Researcher: The target is the Drosophila MD-2-related lipid-recognition domain-containing protein: MRLPFAILLLVTSALAADVSRFTNIECESLDPSRLTFQQCNLKMLGRGIVGLNIYATLINKPWDNAKVSISLWRKFNGYHPFLVNSTFDLCKLMAKPTQKMSFATIFMSYMLETSNLNHSCPYENEIIVRNMIFKEEYMKFAPLPHGHYKFQFMAATDNEWKAIINAHILHLSS

The starting nanobody, numbered sequentially along its chain, is: QVQLQESGGGLVQPGGSLRLSCAASGTFSGSLFLGWYRQAPGKERELVASIEDSGSTKYAESVEGRFTISRDNVKNTLYLQMNSLKPEDTAMYYCRDVPNMSWGQGTQVTVSS

A model of the two together, with the target as the first chain:
């Protein structure tokens, strides 16, 4: 007895890994006297892989305190909050790294591997993220339906928000 | 979709007052930071006032003491109370969901001398 090709194709498609990639990046400084963006773009790395690149100049006072907000938004009819909203003290996180698995710690570990942020505060002169790719491990903690998403990152120092980064993602589930 | 719609602009004499409103189709609950911006003819858009989800406010030096930003989470509305208006305040005023980089269509404020 032959299984219908449609059923077999659906089973093989369900076993295929989900595919996600960055589709756009937007950066804004809320205080150009303290931070400017020299680079904020996506780069094609081949084979459908897209790398995120950021170069920010930190001006004047070093960041000896830093608060980060990470949130996920889904595009349906406009962007709406979806599953993830986390605010944390970056300096505390970097001074005493945890092994606790959460969305924030997993995301930060990937960012740190592709950036010059892999050290304790203070941060000064520049922040560089080079060819950061979207990792499928994010799917373990945020099972995403097919669609367009936006990761929103905000960074604050001295209790004032200084930077916004919106990273747009297309997620294809099958 | 979060859509932003400003209202309350108009023509006013120097020294007068106006109250701008910004209604959102969704809620502002997901936004950490809301703002009012303005753009005078031939000039760049500038931040006038902002309010965080904590209630903390910030004002441009040119309007501090005269303008008050506030929000009503029940009505899902952002406000700008503008007192002691000057001809220099003449501009198109925009509300913004700042982290989402979302803009309203704007409302005109004209202060005639």
């Amino acid at each position: 007895m032959r299984l219908p090709f449609a059923i077999l194709l659906l089973v093989t498609s369900a076993l295929a890994a989900d595919v996600s990639r960055f589709t756009n990046i937007e950066c804004e400084s809320l205080d150009p006297s303290r931070l400017t963006f020299q680079q904020c773009n996506l780069k094609m790395l081949g084979r459908g892989i897209v790398g995120l690149n950021i170069y920010a100049t930190l001006i004047n006072k070093p960041w000896d305190n830093a608060k980060v907000s990470i949130s996920l938004w889904r595009k349906f009819n406009g962007y709406h909050p979806f599953l993830v909203n986390s605010t944390f003290d970056l300096c505390k996180l970097m001074a005493k790294p945890t092994q606790k698995m959460s969305f924030a710690t997993i995301f930060m570990s990937y960012m740190l591997e592709t950036s010059n942020l892999n050290h304790s505060c203070p941060y000064e002169n520049e922040i560089i993220v080079r060819n950061m790719i979207f990792k499928e491990e994010y799917m373990k903690f945020a099972p995403l339906p097919h669609g367009h998403y936006k990761f929103q990152f905000m960074a604050a120092t001295d209790n004032e928000w200084k930077a916004i980064i919106n990273a747009h993602i297309l997620h294809l589930s099958s | 979709q979060v859509q932003l719609q400003e209202s309350g602009g108009g023509l006013v004499q120097p020294g007068g007052s106006l109250r701008l409103s910004c209604a959102a189709s969704g809620t502002f609950s997901g936004s950490l930071f809301l703002g009012w911006y303005r753009q005078a003819p031939g000039k760049e858009r500038e931040l006038v006032a902002s309010i965080e989800d904590s209630g903390s406010t910030k004002y441009a030096e040119s309007v501090e003491g005269r303008f008050t930003i506030s929000r009503d989470n029940v009505k899902n509305t952002l406000y700008l109370q503008m007192n002691s208006l000057k001809p220099e305040d003449t501009a198109m005023y925009y509300c913004r969901d700042v982290p989402n980089m979302s803009w309203g269509q704007g409302t005109q404020v004209t202060v005639s001398s």

Modeller: All structures and outcomes here are computed predictions rather than measurements.

Researcher: The first step makes p.Glu52Asn and p.Ser56Asn in the binder's CDR2. What happens?

Modeller: Predicted affinity rises. Glu52 lies against target Trp161, whereas the amide of Asn52 hydrogen-bonds to the backbone of target Asn159. Ser56 has no lasting contact, and Asn56 only grazes Asn159. In CDR3, Val98 gains target Leu30, while Pro99 loses its packing on target Gln152 and Met154 and its backbone hydrogen bond to Asn166. The new bond may help, but the edits cannot be separated. Both enter the parent sequence.

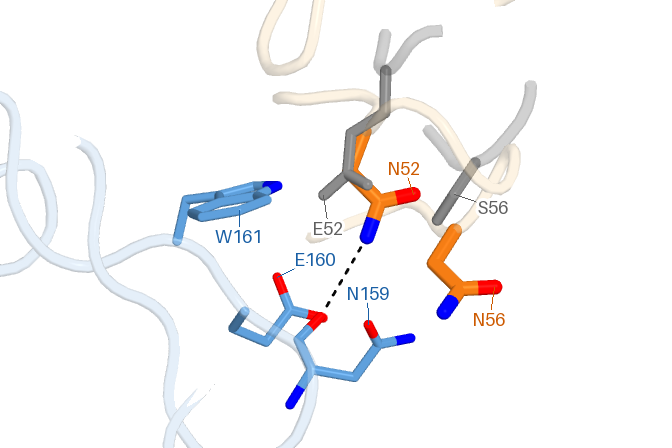
Binder p.Glu52Asn and p.Ser56Asn, old side chains gray and new orange, with target Asn159, Glu160 and Trp161 in blue. Dashes in these pictures mark polar contacts in a single prediction; a bond that most other predictions lack is treated as absent in the text.

Researcher: What about p.Phe33Trp in CDR1 with p.Lys58Arg in CDR2?

Modeller: Predicted binding is much weaker, with no reliable pose. In the parent sequence, Phe33 rests on target Leu30, and Lys58 forms a salt bridge with target Asp31 near the like-charged Lys162. Either larger side chain might crowd its site. Neither is kept.

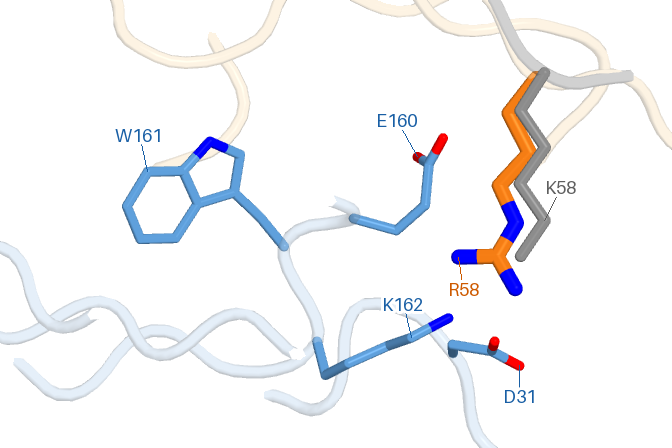
Binder p.Lys58Arg, laid onto the earlier pose, near target Asp31, Glu160 and Lys162.

Researcher: And p.Leu32Tyr in CDR1 with p.Val98Leu in CDR3?

Modeller: The pair is expected to reduce affinity sharply and is dropped. Leu32 sits against target Met154 and Trp161, and Val98 against target Leu30 and Ile164. Added bulk may not fit these hydrophobic patches, though the variant's placement is too uncertain to tell.

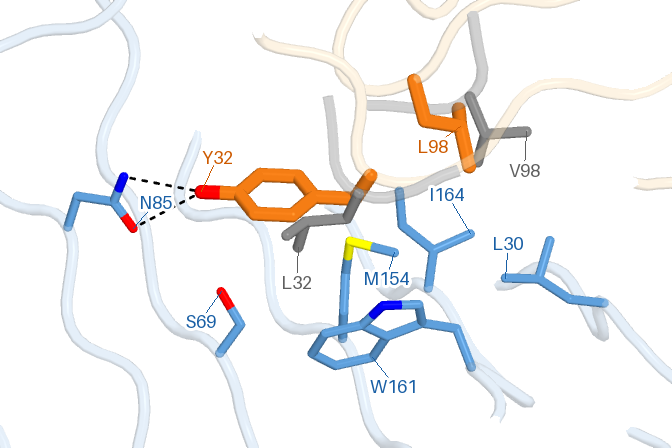
Binder p.Leu32Tyr and p.Val98Leu with target Leu30, Met154, Trp161 and Ile164.

Researcher: How does p.Val98Tyr fare?

Modeller: It is predicted to weaken binding greatly. Tyr98 keeps target Ile164, trades Leu30 for Met154 and hydrogen-bonds to target Glu28, as binder Tyr37 now does too. But binder Arg96 loses its salt bridge with Glu28, and Asn100 leaves target Trp73. The ring seems to disrupt more than it adds, so valine stays.

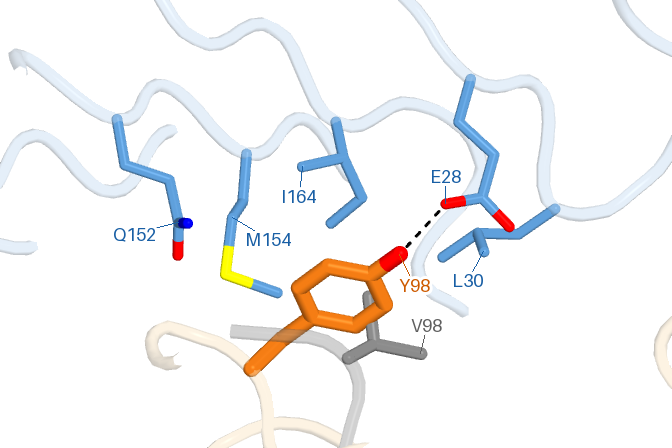
Binder p.Val98Tyr with target Glu28, Leu30, Met154 and Ile164.

Researcher: What does p.Pro99Glu do next door?

Modeller: Predicted affinity falls steeply, and the model cannot place the binder with confidence. Pro99 hydrogen-bonds through its backbone to target Gln152. Glutamate could in principle do likewise, but it lacks the ring that probably holds CDR3 in shape, and it adds a charge. Proline remains.

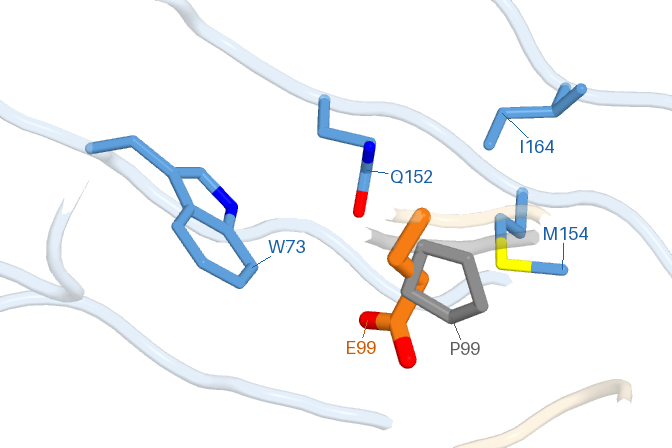
Binder p.Pro99Glu with target Trp73, Gln152, Met154 and Ile164.

Researcher: Suppose p.Leu32Ala comes with p.Pro99Phe?

Modeller: That variant is far less likely to bind, by the model, and has no dependable pose. Alanine offers target Met154 and Trp161 less surface than leucine does, while phenylalanine removes proline's constraint beside target Gln152. Either could be responsible, and both are discarded.

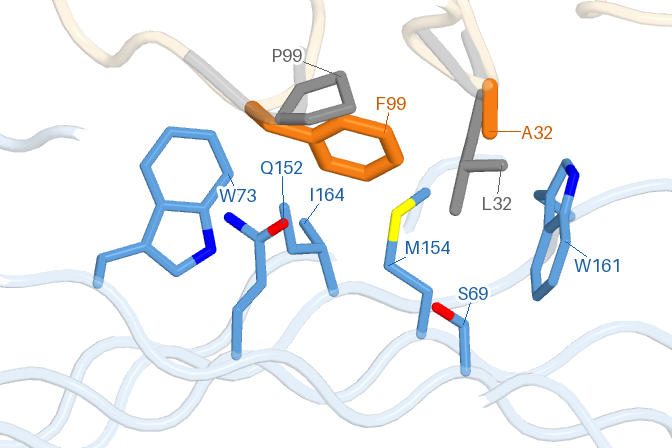
Binder p.Leu32Ala and p.Pro99Phe, laid onto the earlier pose, near target Gln152, Met154 and Trp161.

Researcher: Next come p.Ser54Asp in CDR2 and p.Asn100Phe in CDR3.

Modeller: Predicted binding is stronger. Ser54 merely brushes target Asn159, whereas Asp54 hydrogen-bonds to it, and binder Asn56 now bonds to that residue's backbone. Asn100 lies against target Trp73, while Phe100 covers both Trp73 and Pro81, ring surfaces that suit an aromatic partner. Either edit could account for the gain, and both join the parent sequence.

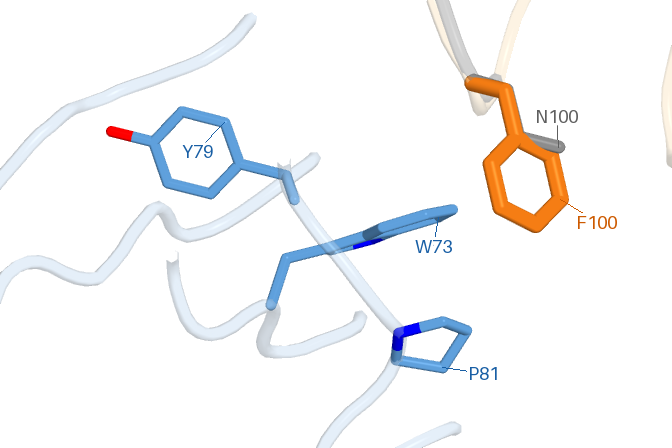
Binder p.Asn100Phe with target Trp73, Tyr79 and Pro81.

Researcher: What about p.Lys58Arg by itself?

Modeller: Predicted affinity is essentially unchanged, so lysine stays. Arg58 preserves the salt bridges with target Asp31 and Glu160, adds packing against Asp31 and remains near Lys162. Either positive side chain appears to serve. This points toward p.Phe33Trp as the problem in the earlier pair, although the parent sequence has since changed.

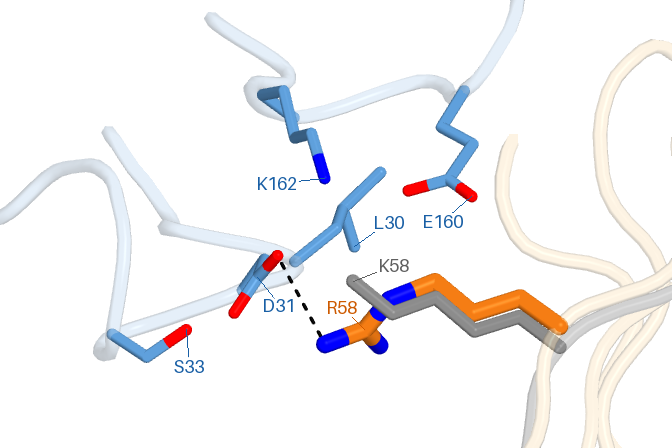
Binder p.Lys58Arg with target Asp31, Glu160 and Lys162.

Researcher: And p.Phe100Ile?

Modeller: It is predicted to weaken binding markedly, leaving no trustworthy pose, so Phe100 is retained. Isoleucine is hydrophobic too, but its branched shape may fit target Trp73 and Pro81 poorly compared with a flat ring. Since asparagine is tolerated here in earlier designs, shape may matter more than hydrophobicity.

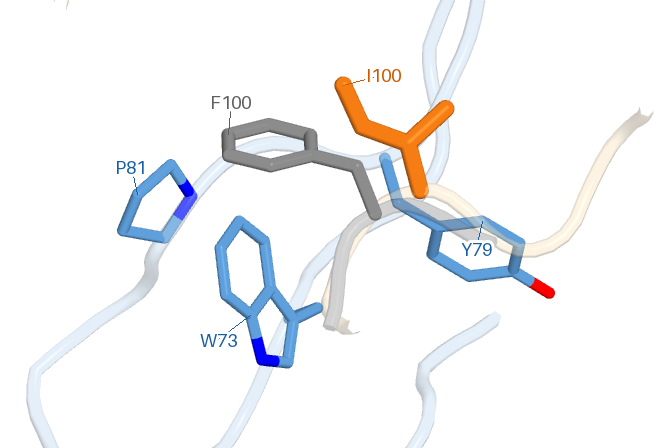
Binder p.Phe100Ile with target Trp73, Tyr79 and Pro81.

Researcher: Back in CDR2, what does p.Asn56His do?

Modeller: It is expected to enhance affinity. Asn56 bonds to the backbone of target Asn159, whereas His56 hydrogen-bonds to target Glu160. An imidazole donor plausibly suits that carboxylate, and binder Asn52 and Asp54 still hold Asn159. The parent sequence takes this edit.

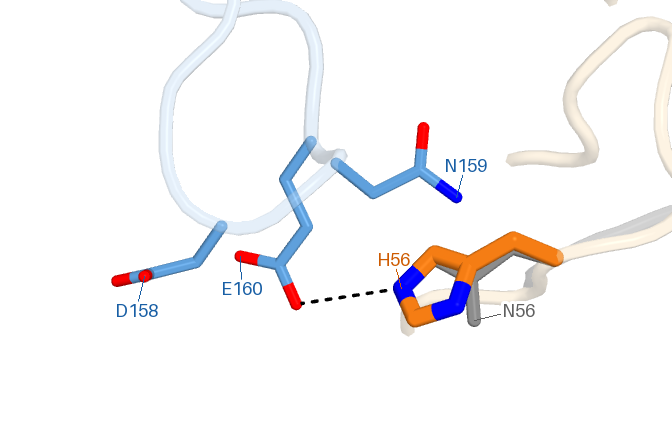
Binder p.Asn56His with target Asp158, Asn159 and Glu160.

Researcher: How about p.Leu32Phe with p.Lys58Glu?

Modeller: Predicted affinity drops heavily, and no convincing pose emerges. Leu32 nestles against target Met154 and Trp161, with a backbone hydrogen bond to the latter, and a ring might disturb that fit. Glu58 would face target Asp31 and Glu160 with repulsion in place of lysine's salt bridges. The cost cannot be apportioned, and neither edit is kept.

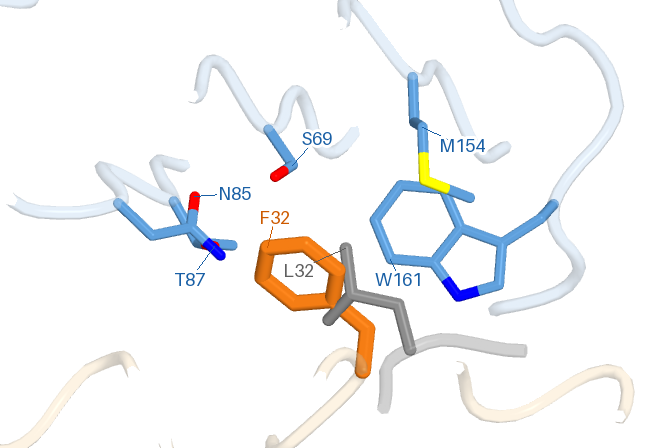
Binder p.Leu32Phe with target Ser69, Met154 and Trp161.

Researcher: What follows from p.Asn52Ser with p.Phe100Arg?

Modeller: Together they are expected to reduce affinity greatly. The shorter Ser52 loses the hydrogen bond to the target's Asn159 backbone and just skims Trp161. Arg100 retains target Trp73 but not Pro81, and binder Val98 loses target Leu30. Losses in either loop could explain the result, and the parent sequence stands.

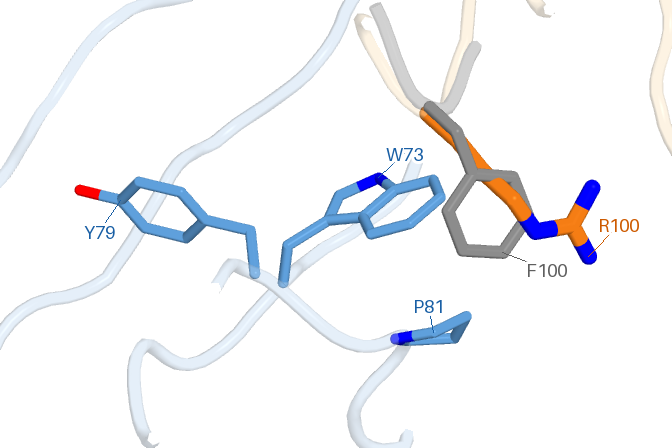
Binder p.Phe100Arg with target Trp73, Tyr79 and Pro81.

Researcher: And p.Arg96Lys with p.Phe100Ile, both in CDR3?

Modeller: Predicted binding is far weaker, without a credible pose, so both are dropped. Lysine keeps the charge that Arg96 pairs with target Glu28, though with less reach. Isoleucine again replaces the ring on target Trp73 and Pro81. That edit is very costly alone, so this step says little about Lys96.

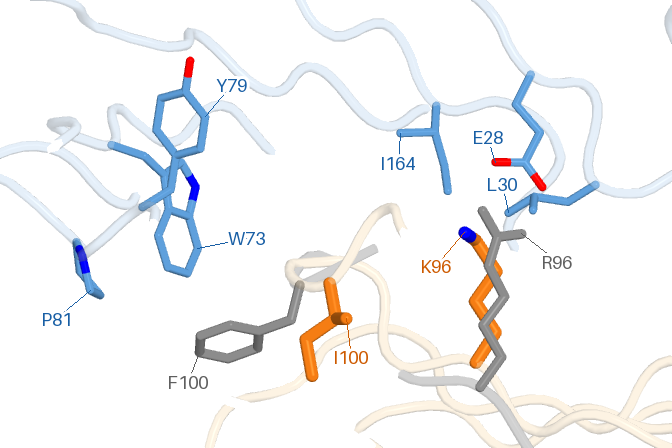
Binder p.Arg96Lys and p.Phe100Ile with target Glu28, Trp73 and Pro81.

Researcher: What about p.Phe33Pro with p.Asn52Gln?

Modeller: The model finds this variant much less likely to bind and cannot settle on a pose. Proline removes the ring lying against target Leu30 and Trp161 and may distort CDR1. Glutamine keeps an amide, but its extra length could misalign the bond to the target's Asn159 backbone. Both explanations are tentative, and neither edit carries forward.

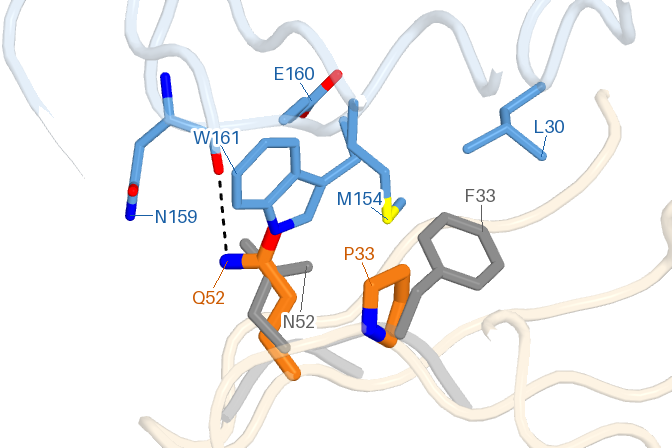
Binder p.Phe33Pro and p.Asn52Gln with target Leu30, Asn159 and Trp161.

Researcher: And p.Asp54Phe with p.Phe100Met?

Modeller: Predicted affinity falls a long way. Phe54 trades the hydrogen bond to target Asn159 for packing against Lys67, Asn159 and Trp161, while Met100 keeps target Trp73 but loses Pro81. Binder Asp53 gains a hydrogen bond to Trp161, yet Leu32 loses its backbone bond there, Phe33 leaves Trp161, and Pro99 leaves Trp73. The new contacts apparently fail to compensate, and the pair is set aside.

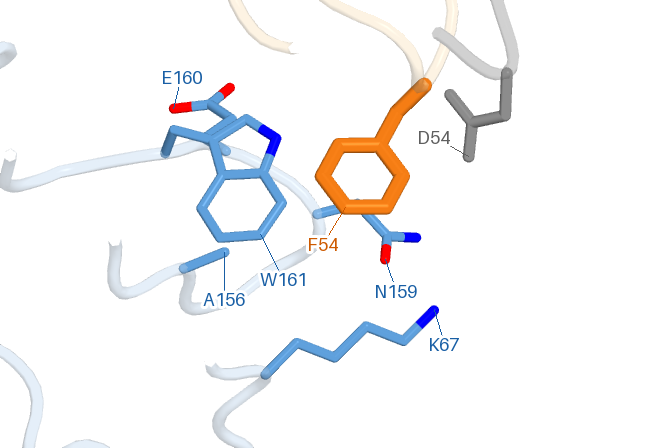
Binder p.Asp54Phe with target Lys67, Asn159 and Trp161.

Researcher: Which design is best overall?

Modeller: The one carrying p.Glu52Asn, p.Ser54Asp, p.Asn100Phe and, by way of asparagine, histidine at position 56. Its predicted binding is far stronger than the starting nanobody's, and its interface is modelled with confidence.

Its sequence is: QVQLQESGGGLVQPGGSLRLSCAASGTFSGSLFLGWYRQAPGKERELVASINDDGHTKYAESVEGRFTISRDNVKNTLYLQMNSLKPEDTAMYYCRDVPFMSWGQGTQVTVSS

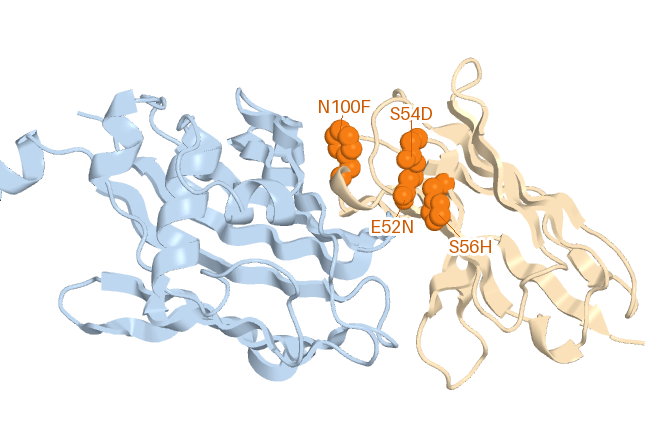
The final complex, target pale blue and binder pale orange, with side chains that differ from the start as orange spheres.

Researcher: So what does this target want from a binder?

Modeller: The predictions favor hydrophobic contacts on the target's strands and nearby Leu30, flanked by polar ones. Binder Leu32 covers target Met154 and Trp161, Phe33 covers Leu30 and Trp161, and compact Val98 meets Leu30 and Ile164. Rigid Pro99 touches target Trp73 and bonds to Gln152, while the flat ring of Phe100 spans Trp73 and Pro81.

In CDR2, they favor hydrogen-bonding side chains: Asn52 and Asp54 for target Asn159, and His56 for Glu160. Positive charges complement the target's acids, with Arg96 at Glu28 and lysine or arginine at binder position 58 by Asp31 and Glu160.

The clearest things to avoid in the binder are tyrosine at 98, glutamate at 99 and isoleucine at 100. Replacing Leu32 or Phe33, or reversing the charge at 58, also looks unfavorable, though that evidence comes only from paired edits.